Minibinder design against a CENP-V/GFA domain-containing protein

The target is a CENP-V/GFA domain-containing protein from Rhodobacterales, possibly a single domain of it: MGDRQKIDGQCLCGAVQIAAVIDAPTLVACHCGMCQRQNGGPYISIMTEQAGTEASGPIKVFKSSDWAERAFCGTCGSTLWYGTLHDGARYLSSGLFPDAAGAPLTLEYFSDNCPQGYAFSGDHRRMTEAETIAAFTEGGEPGA

The starting binder has 64 residues: DREEERRLERTIEDLAREMRRLYDLIIDTDSKADRKRYNAERRAAFKELQATKARLKEVREALQ

This is the structural model for those sequences.
Amino acid sequence: MGDRQKIDGQCLCGAVQIAAVIDAPTLVACHCGMCQRQNGGPYISIMTEQAGTEASGPIKVFKSSDWAERAFCGTCGSTLWYGTLHDGARYLSSGLFPDAAGAPLTLEYFSDNCPQGYAFSGDHRRMTEAETIAAFTEGGEPGA
Amino acid sequence: DREEERRLERTIEDLAREMRRLYDLIIDTDSKADRKRYNAERRAAFKELQATKARLKEVREALQ
């Protein structure tokens, strides 16, 4: 008996429908430069896996680096997910889901890149750029 | 057949759970060596997941 939860979301125009089945969804906020450039602020998302995600509609994908993709609605431009190709993680835009699926903010990536003008409240873990890179590039790289 | 389809579906779910567990361990550990190991295990699980999904597609097409 797991605490798996089905969440349903959609893009701004409704043409893309997304569903995921997730154990206890949580939010992560990423302050990296690409996220800020794409979103005008941090990318706040629910981390899941490709296997747990179903999506339909006019989905466009931009390969933003050698191992990352960014999906968006082809009609309205809404961000859908950031995906890492080597491990199949999908970070679903929290705004696709009503009330961000009730998920608490538990983690910030690239926290030292957050602009001076704002900060998230709370006692959750904040990882610096160096800590974030170290967590995900060691041992998993395809030929470094 | 349908028994193979169900087995492959369960394998996919198990791999997804293992990948999430490894993600949580990567976030929580301070050990560089453990992090390297967990990342390698997570990549290996993803490769198995991709192969399992490809096999499931073949099985489903055969059932049409």

All structures here are modelled, and all binding effects are predicted from them rather than measured.

Round 1 makes Y23T and I26V in the binder's first helix, and this variant is predicted to bind worse than the start. Both changes shrink side chains that could bury surface. Neither design has a reliable placement on the target, however, so contacts cannot explain the result. The starting design stays.

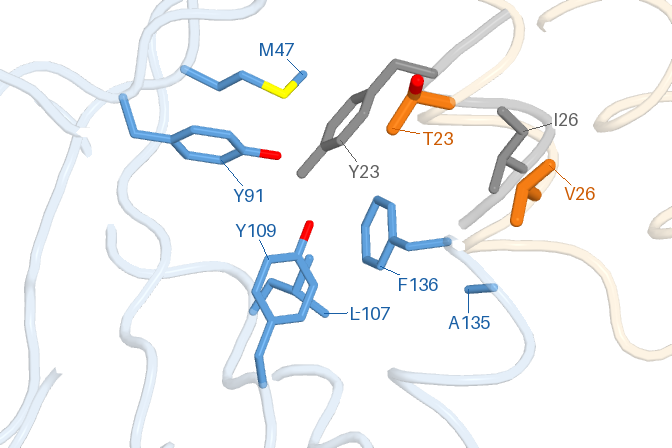
Y23T and I26V near target M47, Y109, A135 and F136, with old side chains gray, new ones orange and target residues blue. The close-ups each come from a single predicted structure, whose polar contacts are dashed; the description keeps to bonds found in a majority of the models.

Round 2 tries L49V in the second helix, and predicted binding improves on the start. The binder now takes a defined position, with V49 just grazing target A51. The shorter side chain may let the helix settle more closely, though so light a contact explains little. L49V is carried forward.

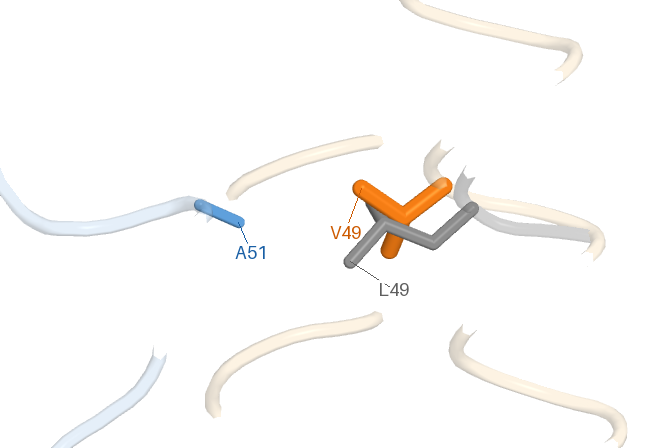
L49V beside target A51.

Round 3 combines A16G in the first helix with N39F in the second, and predicted binding deteriorates sharply from the best design so far. Binder A16 had brushed target E49 and A51, while N39 hydrogen-bonded to the backbone of target A135. Glycine makes a helix more flexible and phenylalanine cannot form that bond, but the variant has no dependable placement to show whether either effect matters. The pair is dropped.

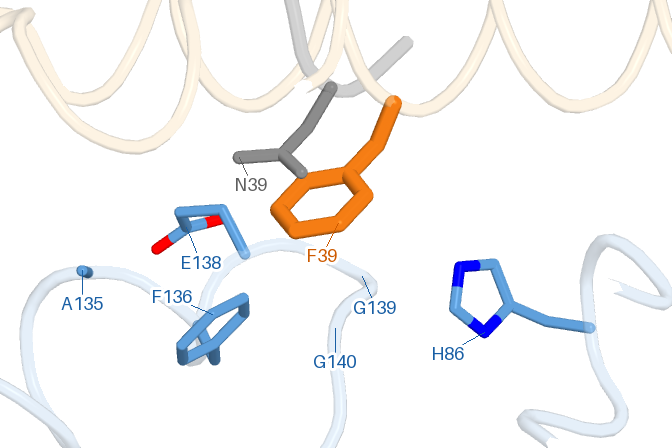
N39F among target A135, F136, E138 and G139.

Round 4 brings R42M and K53I, both in the second helix, and the computed call is far worse. Binder R42 had rested against target D87 in a salt bridge, and K53 lay against target A51. The variant no longer docks convincingly. Losing the charge partner for D87 is a plausible cause, but the two changes cannot be separated, and neither is kept.

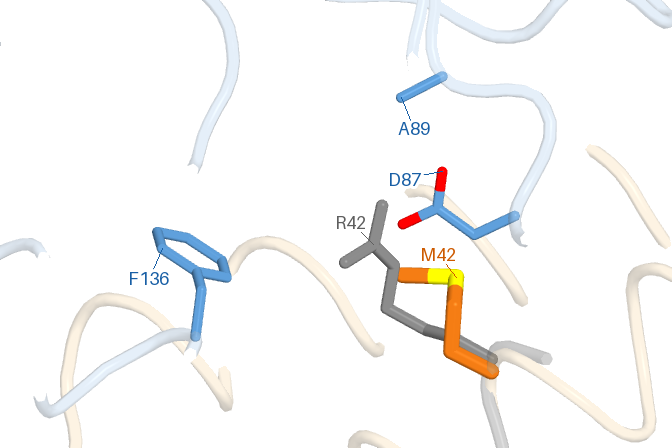
R42M overlaid on the earlier design's pose, near target D87, A89 and F136.

Round 5 makes R20V and R43I, one in each helix, and the variant is expected to bind far worse. Binder R20 had hydrogen-bonded to the backbone of target M47 and, through its own backbone, to target E49. R43 leaned on target H86. Short, branched hydrophobic residues lack arginine's reach and polar tip, which may be why no clear binding position remains. Both arginines stay.

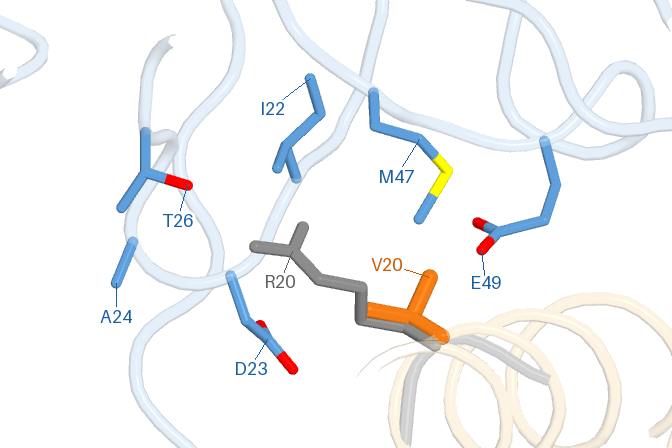
R20V overlaid on the earlier design's pose, near target D23, T26, M47 and E49.

Round 6 tests A16Y with F46R, and predicted binding is much weaker than in the best design so far. Binder F46, in the second helix, had covered the target loop of H86, D87 and G88, while A16 sat close to target E49 and A51. The variant's placement is uncertain. Tyrosine may crowd position 16, arginine may fit the loop less well than a ring, or both. The changes are discarded.

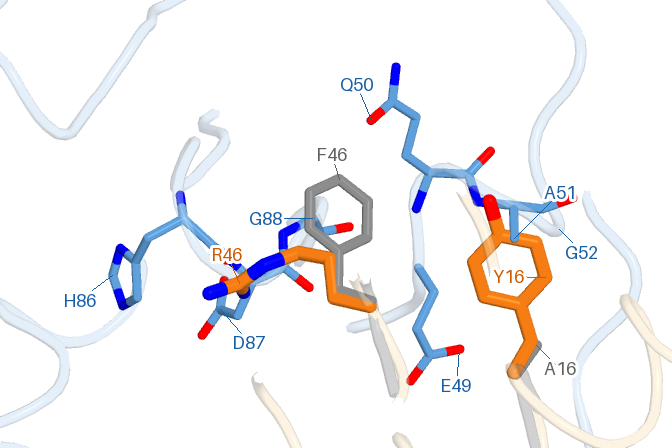
F46R and A16Y overlaid on the earlier design's pose, with target E49, A51, H86, D87 and G88.

Round 7 introduces Y23R and F46V, after which modelled binding deteriorates. Binder Y23 had nestled against target M47 and F136 and hydrogen-bonded to target Y109. The pair puts a charge at this hydrophobic patch and also takes the F46 ring away from the target's H86 loop. Either could explain why the variant finds no settled position, and it is set aside.

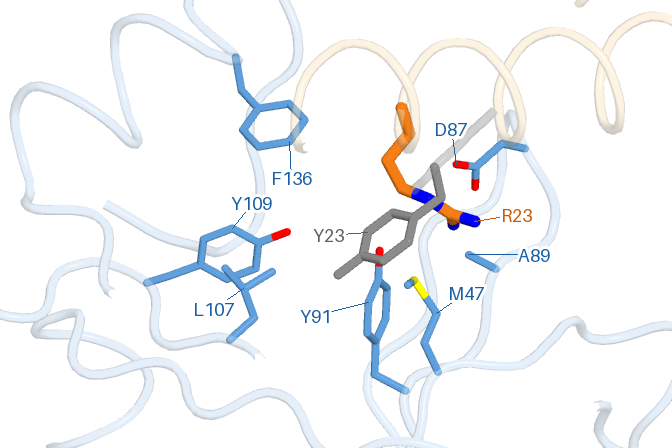
Y23R among target M47, L107, Y109 and F136.

Round 8 pairs D14T with R43P, and the prediction is far worse. Binder D14, in the first helix, had no consistent target contact, whereas R43 lay against target H86. The new complex cannot be placed reliably. Proline is the likelier culprit because it disrupts a helix's backbone hydrogen bonding, though it is not tested alone. Neither change is kept.

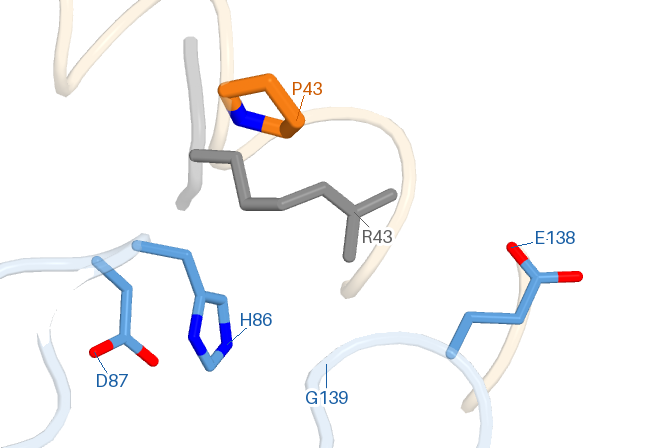
R43P overlaid on the earlier design's pose, near target H86, D87, E138 and G139.

Round 9 makes Y23M and N39F, and this variant is predicted to bind far better. Binder M23 keeps the tyrosine's contact with target F136 but gives up target M47 and the hydrogen bond to Y109. F39 trades the backbone bond to target A135 for packing against target F136 and G139. Elsewhere, binder I27 takes up target M47, K32 replaces K36 against target E138, and R42 gains a salt bridge to target E49, while I26 leaves target A135.

Enclosing target F136 in hydrophobic side chains appears to be worth more than the lost hydrogen bonds. The credit belongs to the pair, especially since N39F fares badly alongside A16G in round 3. Both changes join L49V in the best design so far.

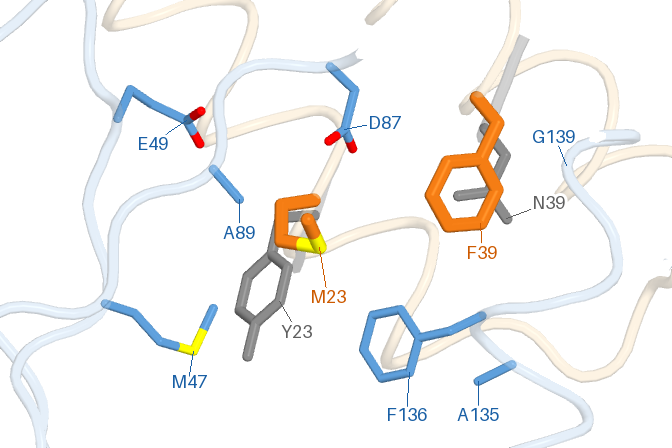
Y23M and N39F with target M47, A135, F136 and G139.

Round 10 tries I12W in the first helix, and computed binding weakens greatly. Binder I12 had rested on target A51, and tryptophan keeps that contact while also reaching target E54. The contacts alone do not explain the loss, though a large ring may fit poorly beside an acidic group that prefers water. Touching more of the target need not help, and I12 stays.

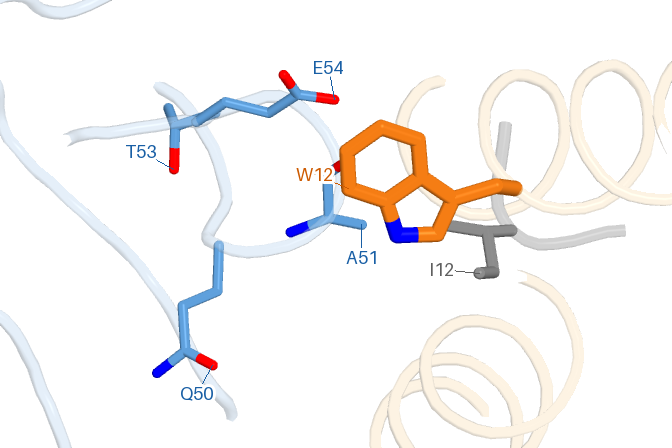
I12W near target Q50, A51, T53 and E54.

Round 11 changes the first helix with E13R and A16S, and predicted binding falls steeply. Binder E13 had only skimmed target R4, whereas R13 presses against it, bringing like charges together. S16 keeps alanine's faint contacts with target E49, A51 and G52. Binder I12 also loses target A51, and R42 loses its hydrogen bond to the backbone of target D87. Repulsion is the most evident explanation, although serine may contribute. The pair is dropped.

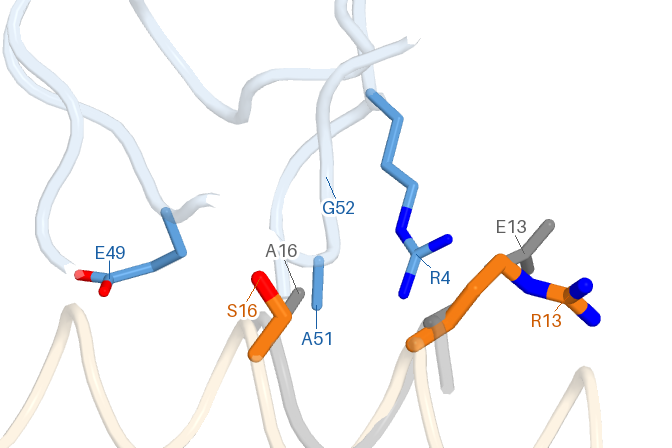
A16S and E13R with target R4, E49, A51 and G52.

Round 12 combines D28Q in the first helix with F39K, and the computed call is worse. Binder position 28 grazes target R125 either way. K39 lies against target A135 and hydrogen-bonds to its backbone, but gives up the ring's contacts with target F136 and G139. Binder K32 also loses target E138, and R43 its bond to the backbone of target G139. As in round 9, packing at position 39 seems more valuable than a hydrogen bond, though F39K is not isolated. Neither change is kept.

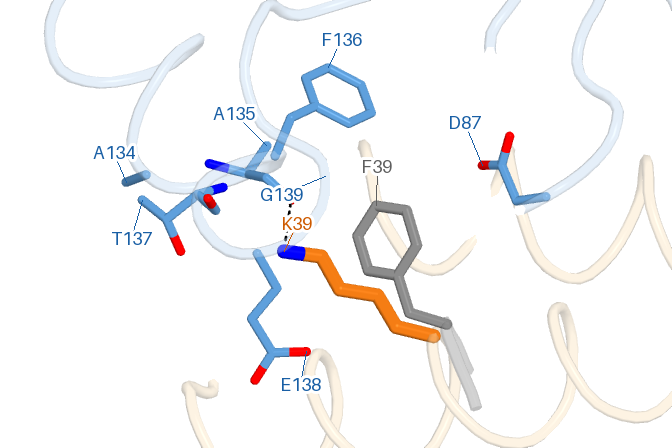
F39K beside target A135, F136, E138 and G139.

Round 13 makes A16L alone, and the variant is expected to bind far worse. Leucine presses on target E49 and A51, which alanine only brushed, and binder K53 gains a hydrogen bond to the backbone of target A51. However, binder I12 loses target A51, and both R20 and I27 lose their contacts with target M47. The larger side chain probably acts as a wedge, lifting the first helix off its other partners. The change is rejected.

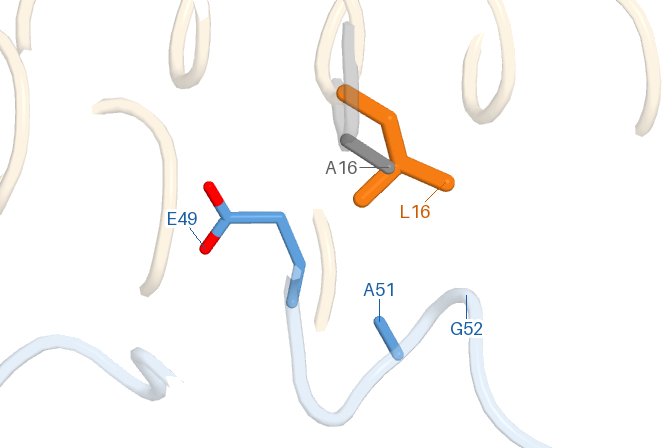
A16L facing target E49, A51 and G52.

Round 14 tests F39L, and predicted binding is weaker than in the best design so far. Leucine still meets target F136 but no longer covers G139. As with lysine, binder K32 loses target E138 and R43 loses its bond to the backbone of target G139. This single change suggests that hydrophobicity is not enough and that the ring's breadth matters. F39 stays.

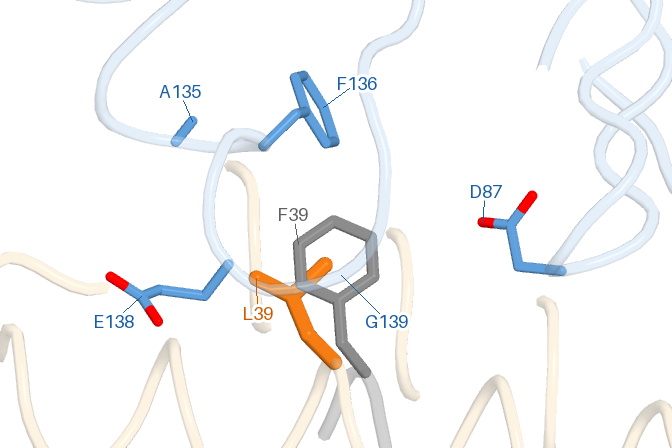
F39L near target A135, F136, E138 and G139.

Round 15 introduces A16G and M19N in the first helix, and modelled binding improves. Binder G16 stays in light contact with target E49 and A51 but no longer touches G52. N19 lies against target E49 as methionine did, and F39 gains contact with target E138. Glycine may allow a closer approach, and a polar amide may suit the acidic E49, but neither is isolated. A16G and N39F, unfavorable together in round 3, now coexist alongside N19 and M23, so their effect seems to depend on their neighbors. Both new changes are carried forward.

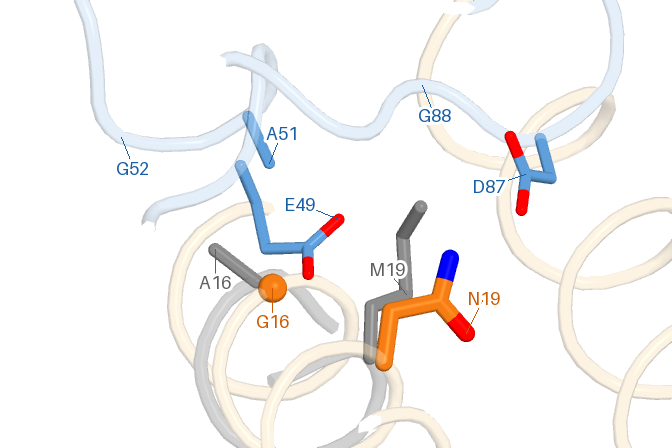
M19N and A16G with target E49, A51, G52 and D87.

Round 16 brings F46T and K53Q, and the prediction is far worse. Binder F46 had spanned target Q50, H86, D87 and G88. Threonine retains H86 and D87 and adds a hydrogen bond to the D87 backbone, but misses Q50 and G88. Binder K53 had bonded to the backbone of target Q50 and rested on A51, whereas glutamine scarcely reaches Q50. The new bond apparently cannot repay the combined losses, and the pair is discarded.

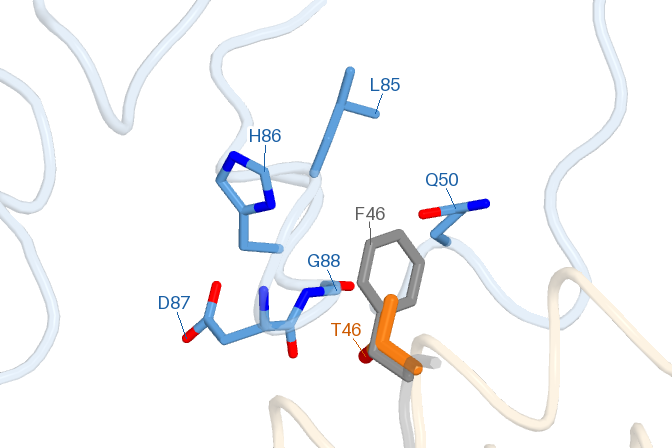
F46T among target Q50, H86, D87 and G88.

Round 17 makes R35F in the second helix, and this variant is predicted to bind far worse. Binder R35 had hydrogen-bonded to the backbone of target A134 and lain along A135 and E138. With phenylalanine, no trustworthy placement emerges. A ring cannot donate that bond and probably suits the acidic surroundings less well than arginine. R35 stays.

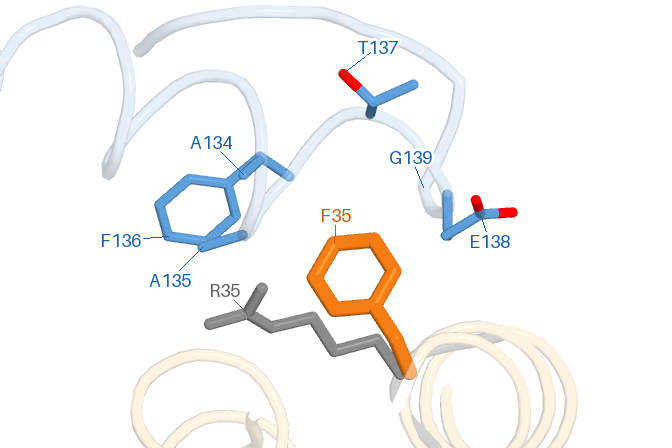
R35F overlaid on the earlier design's pose, near target A134, A135 and E138.

The best design overall comes from round 15 and carries A16G, M19N, Y23M, N39F and L49V. Its interface is modelled with confidence, and it is predicted to bind far better than the start.

Final sequence: DREEERRLERTIEDLGRENRRLMDLIIDTDSKADRKRYFAERRAAFKEVQATKARLKEVREALQ

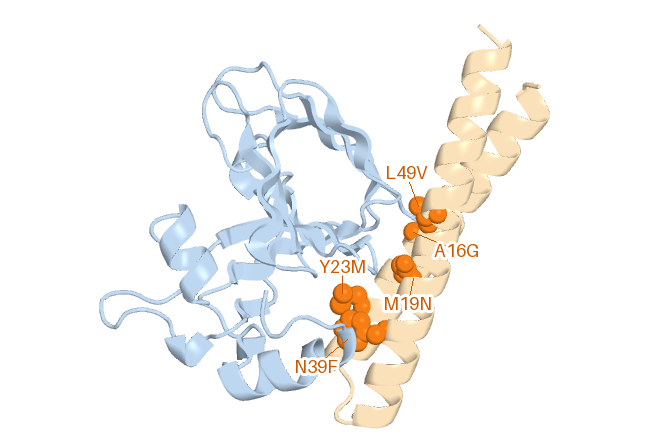
The whole final complex, with the target pale blue, the binder pale orange and side chains that differ from the start as orange spheres.

The predictions favor a binder that surrounds target F136 with hydrophobic side chains, here M23, I26, I27 and F39, with M23 and I27 also covering target M47. Phenylalanine is preferred to leucine at position 39. A second ring, F46, covers the target loop from H86 to G88, although its replacements are tested only in pairs. Near target A51 and E49, the models favor compact residues: isoleucine at 12, valine at 49, and alanine at 16 or, better in the final context, glycine together with N19.

Around this core, the favored design uses long or charged side chains matched to the target's polar groups. Binder R35 and K53 bond to the target backbone at A134 and Q50, R42 pairs with target E49 and D87, and R20 and R43 lie against target M47 and H86. Acidic E13 and D28 complement target R4 and R125. The predictions argue against bulk at binder positions 12 and 16 and a ring in place of R35. Less directly, they also argue against positive charge facing target R4, proline within the second helix, and replacing the other interface arginines with hydrophobic residues.